Student: The target is a histidine kinase: MLKKIVEDEYAGNRCHTHEWLNPDSMQVLSAFNRLDGKAFSSTVFFFSDQTLMHIGGGAADQYVVFIAQDVDQSLQTLLSADTPDDQRVELVAGGQSGSYPRYQCVAKERARQALAYFSAYGSADPDLAWEVEG

The starting minibinder is: NSSSSDSDKRYAFVFIDGDGEDNKPRRVKINAGDPQLEKRIEELLRKIKRILEEDGHVRVLIAANDQELKHRLEELVGEILQ

Structure prediction before any mutation:
Amino acid sequence: MLKKIVEDEYAGNRCHTHEWLNPDSMQVLSAFNRLDGKAFSSTVFFFSDQTLMHIGGGAADQYVVFIAQDVDQSLQTLLSADTPDDQRVELVAGGQSGSYPRYQCVAKERARQALAYFSAYGSADPDLAWEVEG
Amino acid sequence: NSSSSDSDKRYAFVFIDGDGEDNKPRRVKINAGDPQLEKRIEELLRKIKRILEEDGHVRVLIAANDQELKHRLEELVGEILQ
């Protein structure tokens, strides 16, 4: 079970943060579904004090997903099911437009699957592909 | 810095990425209870400025469990990115 959700709402350069303590599965799914790459483009799902998943994006069926573990200082980035290439995609994450490698931009269903596993186990879904650093 | 004390549990992870050939996100953990908190924040801002100067732009994502620290970092980073 997740410990907390921290959801950022952007209006221009201003950010208002919403917190959901000990969220149930409906709250987790609702927070994920609220991501639209506009007002909501950065949400953090805390499994524990040391382990979190960040999901950004939400416009045009494009999401960037990573898991951070402070203890090991590791970062795991969810990879697209598509064959990797050198193309980049413009998307809004954290209230900022940016250029992201296309192979790290995943569709909604793939992001949702990663979140469901992370919510239950606090780790990267072994049935999905991840780039591991650290 | 184990996670058992209240001051050690309040932090921000700051993820910094530019357009350079380095595809690895840079990350900085800032503990709200750090006795050298101001120095840690100054080091973070200097790193962001350096990347902005080198790459022409920079993306900063903040994942924090402390709203005061998050708000402060967003204001300071926003001043750099303006």

All structures and binding effects here are computed, not measured. What does the binder substitution R59N do?

Tutor: Arg59, on strand 3, hydrogen-bonds to the target's Ser99 backbone and rests against Tyr100, near Arg88. The substitution is predicted to improve binding greatly. Asn59 keeps both contacts, so relief of repulsion from Arg88 is a likely reason. Binder Gln67 also gains a hydrogen bond to target Glu19. This variant becomes the template.

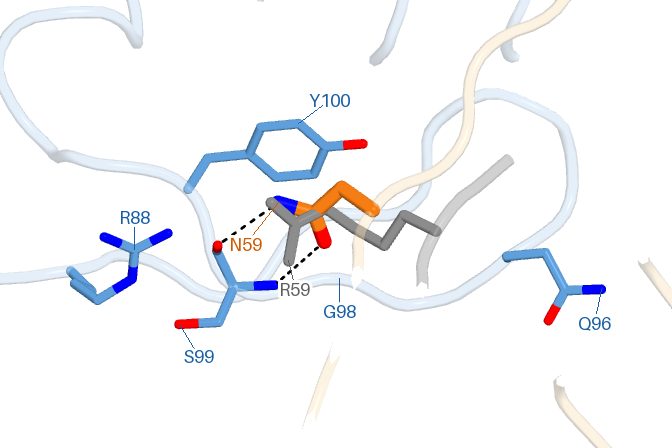
R59N near target Arg88, Ser99 and Tyr100, with the old side chain gray, the new one orange and target residues blue. Dashes in these pictures mark polar contacts in a single prediction; the text goes by what most predictions agree on, which may be fewer bonds.

Student: What about N59L, replacing that asparagine beside target Ser99 and Tyr100?

Tutor: It is predicted to be strongly deleterious. Leucine lies against target Gly98, Ser99 and Tyr100, but its side chain cannot hydrogen-bond, and the added packing apparently fails to compensate. Asn59 stays.

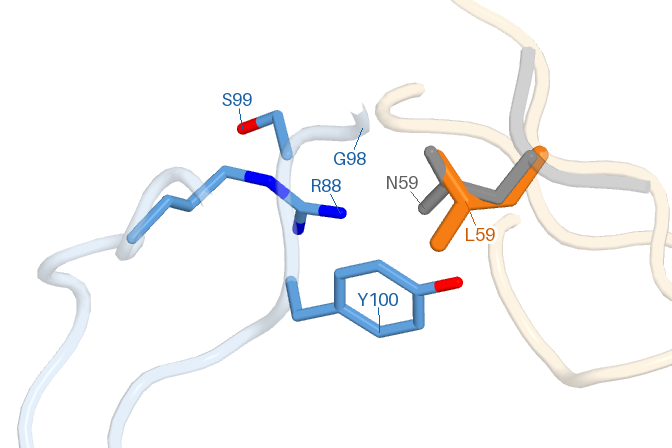
N59L beside target Gly98, Ser99 and Tyr100.

Student: And N65V, in a binder loop?

Tutor: Asn65 leans on target Phe46. This variant is predicted to bind much more weakly. Valine still touches Phe46, while binder Glu74 loses a hydrogen bond to target Tyr10. The local contacts explain little, though the loop may need a shape that asparagine adopts more easily.

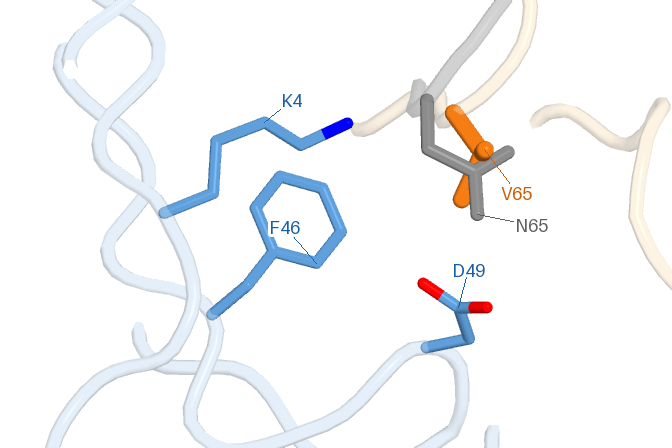
N65V with target Lys4, Phe46 and Asp49.

Student: How does F13W/D17M fare on strand 1?

Tutor: Phe13 sits among target Phe66, Ala68, Val71 and Leu75, and Asp17 forms a salt bridge with target Arg88. The pair is predicted to impair binding. Trp13 shifts to target Leu52 and Asp70, and Met17 trades the salt bridge for contact with Phe66. Leaving the hydrophobic patch or losing the charge pair could each be responsible.

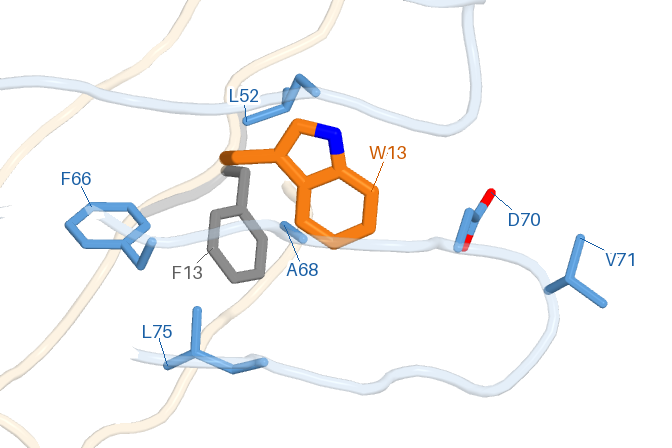
F13W among target Leu52, Phe66, Asp70 and Leu75.

Student: What happens with R27Y/K70R?

Tutor: Arg27, on strand 2, touches target Leu75 and hydrogen-bonds to the Glu133 backbone. Lys70, on helix 2, pairs with target Asp8. Together the substitutions are predicted to be very harmful. Tyr27 keeps Leu75 but bonds to the target's Gln73 and Ser74 backbones instead, while Arg70 keeps the salt bridge and adds a bond to target Thr17. Binder Gln67 loses its bond to target Glu19. The lost bonds may outweigh the new ones, but neither substitution can be singled out.

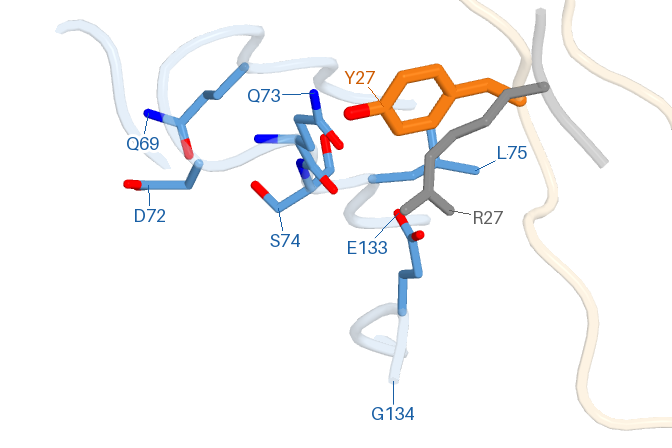
R27Y near target Gln73, Ser74, Leu75 and Glu133.

Student: And L61V/L81P?

Tutor: Leu61, on strand 3, nestles against target His54, Phe66 and Ala93, and Leu81, on helix 2, meets target Gln96. This combination is predicted to be deleterious. Val61 reaches only His54, and Pro81 has no stable contact. Lost packing could explain it, as could proline disturbing the end of the helix.

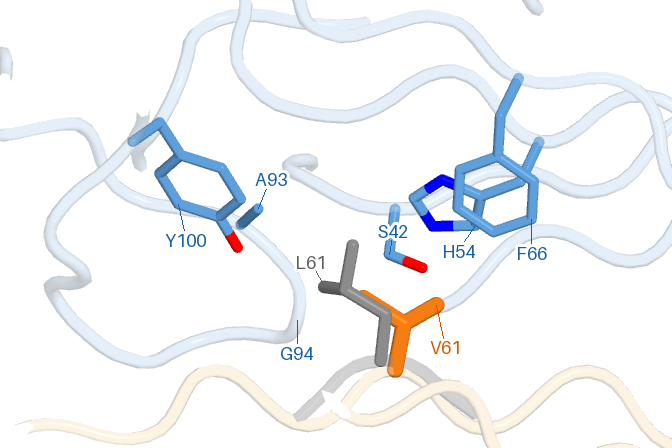
L61V facing target His54, Phe66 and Ala93.

Student: What does K24Y/N59E do?

Tutor: Lys24, in a loop, just grazes target Glu133, while Asn59 holds the target's Ser99 backbone and Tyr100. The variant is predicted to bind far more weakly. It cannot be placed reliably on the target, so its contacts are unknown. A negative charge near target Arg88 might look attractive, but this pair gives that idea no support.

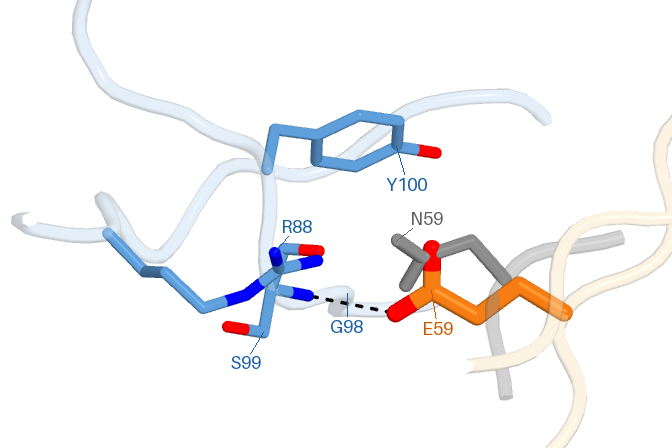
N59E with target Arg88, Ser99 and Tyr100.

Student: How about D19A?

Tutor: Asp19, in a loop, forms a salt bridge with target Arg88. The substitution is predicted to be neutral. Alanine still touches Arg88, suggesting that the charge pair adds little, perhaps because water competes for it. The template keeps Asp19.

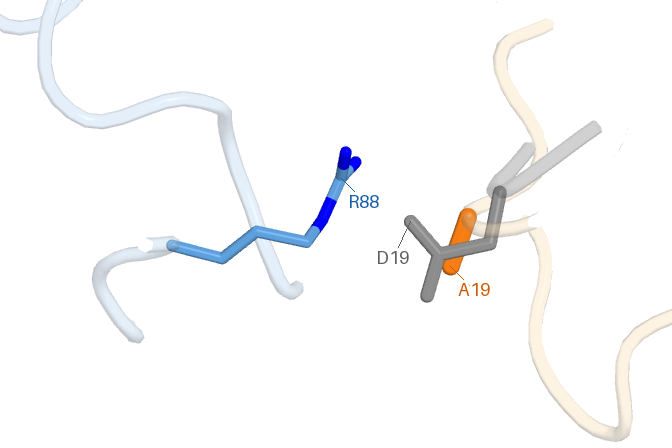
D19A beside target Arg88.

Student: And A63V, on strand 3?

Tutor: Ala63 fits against target Val44 and Leu52. Valine is predicted to impair binding severely. It keeps both and adds target His54, but binder Phe13 loses target Ala68 and binder Gln67 loses target Glu19. The extra bulk probably nudges the binder out of its close fit.

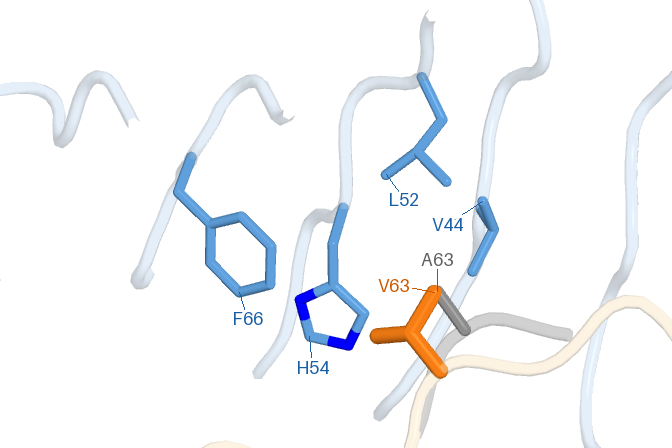
A63V against target Val44, Leu52 and His54.

Student: What about N65K, at the loop position touching target Phe46?

Tutor: It is predicted to be highly deleterious. Lysine retains Phe46 and even forms a salt bridge with target Asp49, yet binder Glu74 again loses its bond to target Tyr10. As with valine, a change in the loop may carry into the adjoining helix.

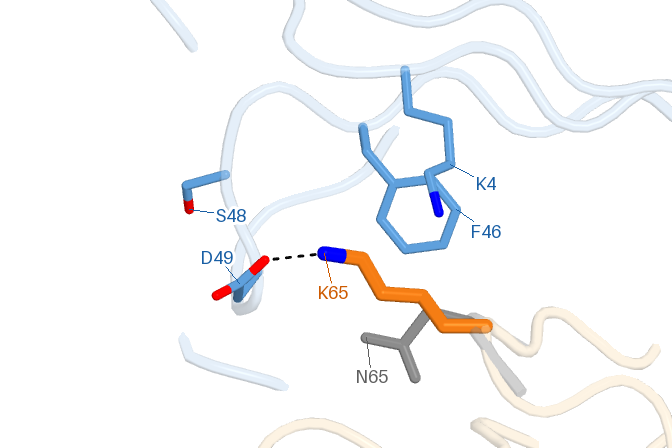
N65K near target Phe46 and Asp49.

Student: And K29I, on strand 2?

Tutor: Lys29 lies against target Val71. Isoleucine is predicted to be harmless, with no clear gain. It touches target Val71 and Asp72, so packing here seems not to need a charge. The template keeps Lys29.

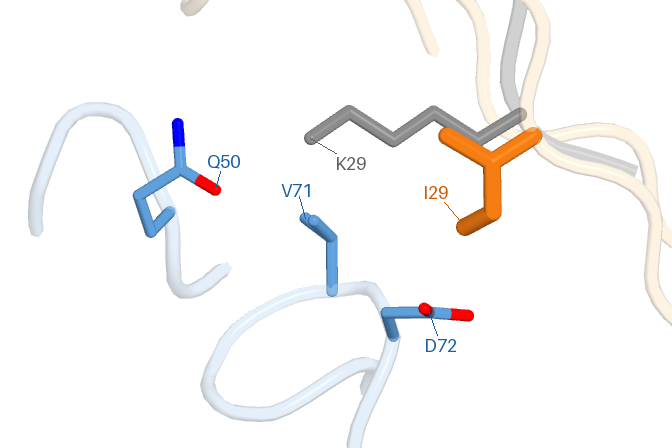
K29I beside target Val71 and Asp72.

Student: What comes of K9H/N59Y?

Tutor: Lys9, in a loop, pairs with target Asp49, and Asn59 bonds to the target's Ser99 backbone and touches Tyr100. This variant is predicted to bind much more weakly. His9 makes no lasting contact, and Tyr59 stays on Tyr100 but bonds to target Gln104 in place of Ser99. Either loss could matter, although the second echoes N59L. The template retains Lys9 and Asn59.

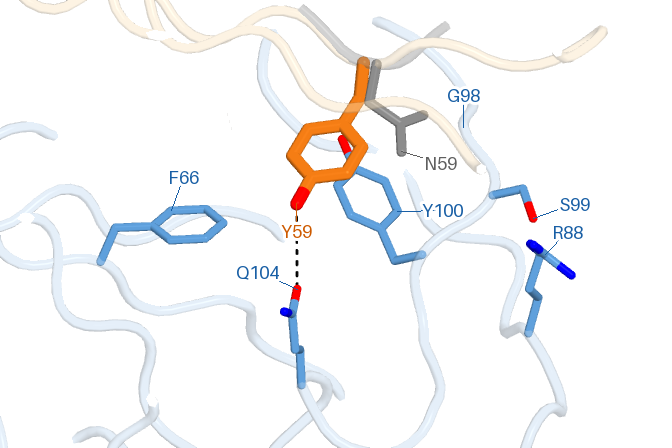
N59Y near target Ser99, Tyr100 and Gln104.

Student: How does N65M/Q67G compare?

Tutor: Asn65 touches target Phe46, and Gln67, on helix 2, bonds to target Glu19. The pair is predicted to be harmful. Met65 spreads across target Lys3, Lys4, Phe46 and Asp49, while Gly67 has no stable contact. The wider packing may not make up for an altered loop, a lost bond or a more flexible helix.

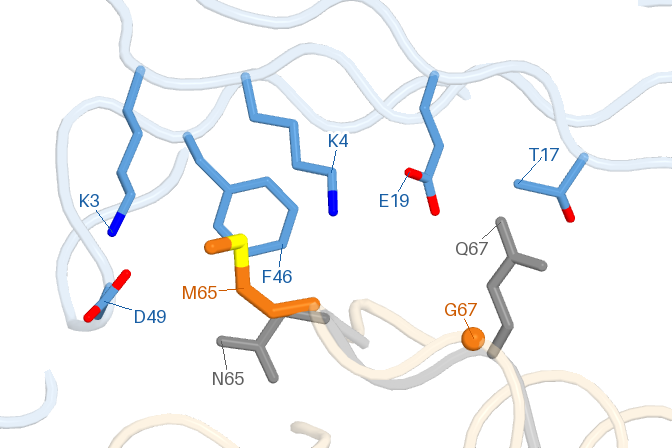
N65M/Q67G with target Lys3, Lys4, Glu19, Phe46 and Asp49.

Student: What does F15V do?

Tutor: Phe15, on strand 1, rests on target Phe66 and Leu75. Valine is predicted to be beneficial. It keeps both contacts, and binder Phe13 now also reaches target Asp72. Valine suits strands, and being smaller yet still hydrophobic, it may give Phe13 room to settle. This variant is the new template.

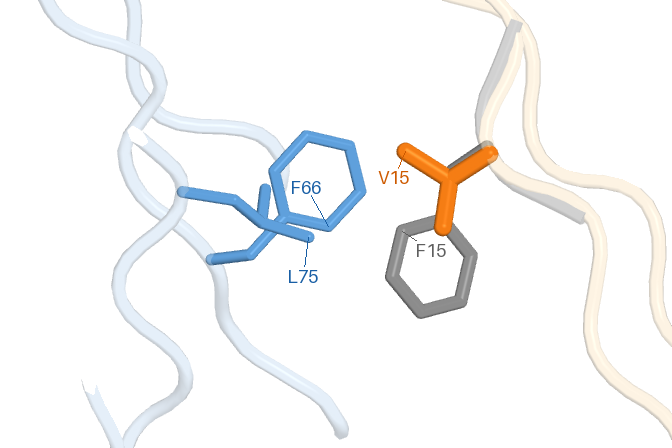
F15V against target Phe66 and Leu75.

Student: And L61V alone, where leucine meets target His54, Phe66 and Ala93?

Tutor: That variant is predicted to bind more weakly. Valine keeps His54 and Phe66 but falls short of Ala93, suggesting that leucine's length matters.

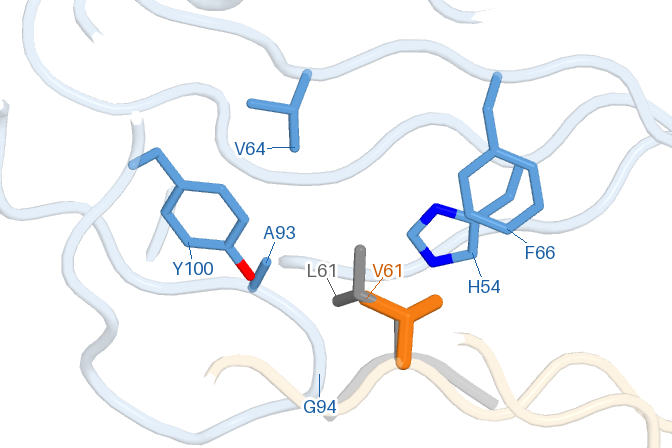
L61V with target His54, Phe66 and Ala93.

Student: What about V15S, at the position facing target Phe66 and Leu75?

Tutor: It is predicted to impair binding. Serine only brushes Phe66, binder Phe13 loses target Phe66 and Asp72, and binder Leu61 loses target His54. A small polar group probably loosens the whole hydrophobic cluster. Val15 stays.

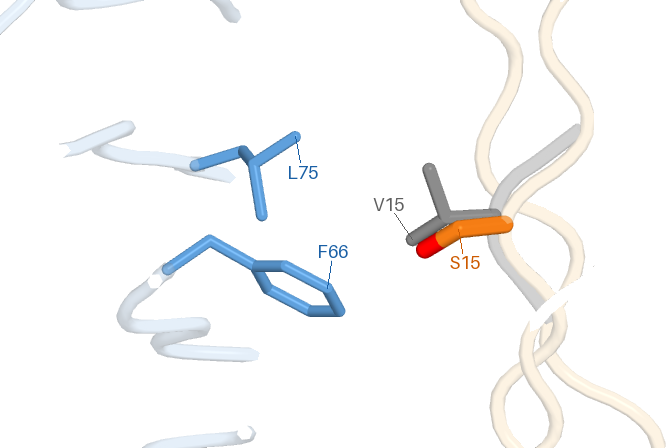
V15S beside target Phe66 and Leu75.

Student: And D17Q/E74Q?

Tutor: In this template Asp17 has no stable target contact. Glu74, on helix 2, bonds to target Tyr10 and touches Cys15, but lies near the target's negative Asp8. The pair is predicted to improve binding. Gln17 meets target Pro101 and bonds to Gln104, while Gln74 bonds to both Asp8 and Tyr10 of the target. Binder Asn23 also engages target Arg88, Pro101 and Tyr103, although the binder's own Asp8 loses a backbone bond to target Gln50. Both reduced repulsion and the new contacts may contribute, and both substitutions are kept.

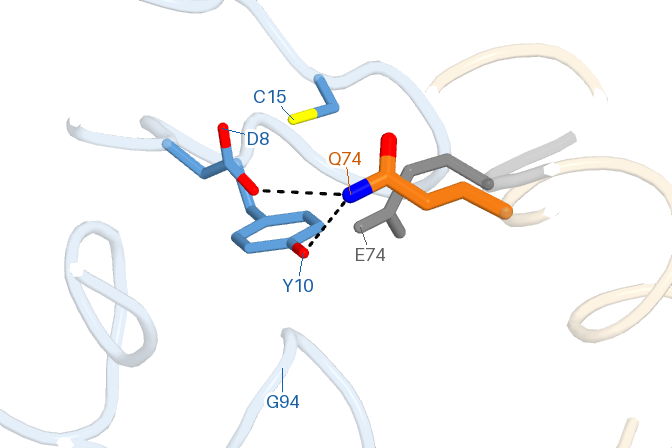
E74Q near target Asp8, Tyr10 and Cys15.

Student: Which variant is best overall?

Tutor: F15V/D17Q/R59N/E74Q, which is predicted to bind far more tightly than the start, with a confidently modelled interface: NSSSSDSDKRYAFVVIQGDGEDNKPRRVKINAGDPQLEKRIEELLRKIKRILEEDGHVNVLIAANDQELKHRLQELVGEILQ

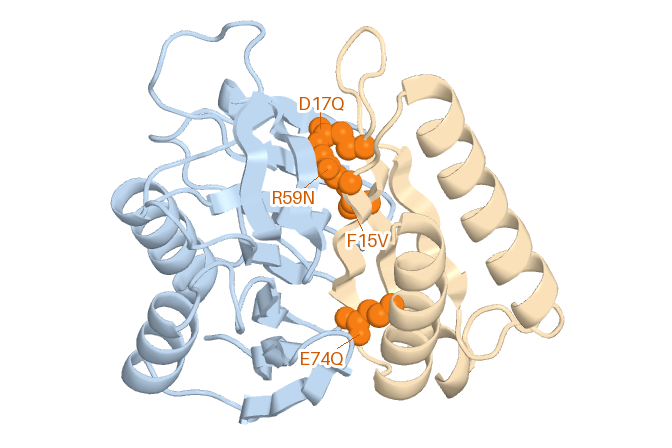
The final complex, with the target pale blue, the binder pale orange and side chains that differ from the start as orange spheres.

Student: So what does this target want from a binder?

Tutor: The predictions favor a closely fitted hydrophobic center. Binder Phe13 and Val15 cover target Phe66 and Leu75, Leu61 reaches target Ala93, and a small Ala63 sits against target Val44 and Leu52.

Around that center they favor neutral polar side chains: Asn59 at the target's Ser99 backbone, Asn65 by target Phe46 and, judged only as a pair, Gln17 and Gln74. The charges at binder positions 19 and 29 appear dispensable.

They disfavor like charges near target Arg88 and probably Asp8, extra bulk at binder position 63, a shorter side chain at 61, serine at 15, and replacing the asparagine at 59 or 65. Added contacts alone do not ensure a predicted gain, so each substitution should be weighed against what it disturbs elsewhere.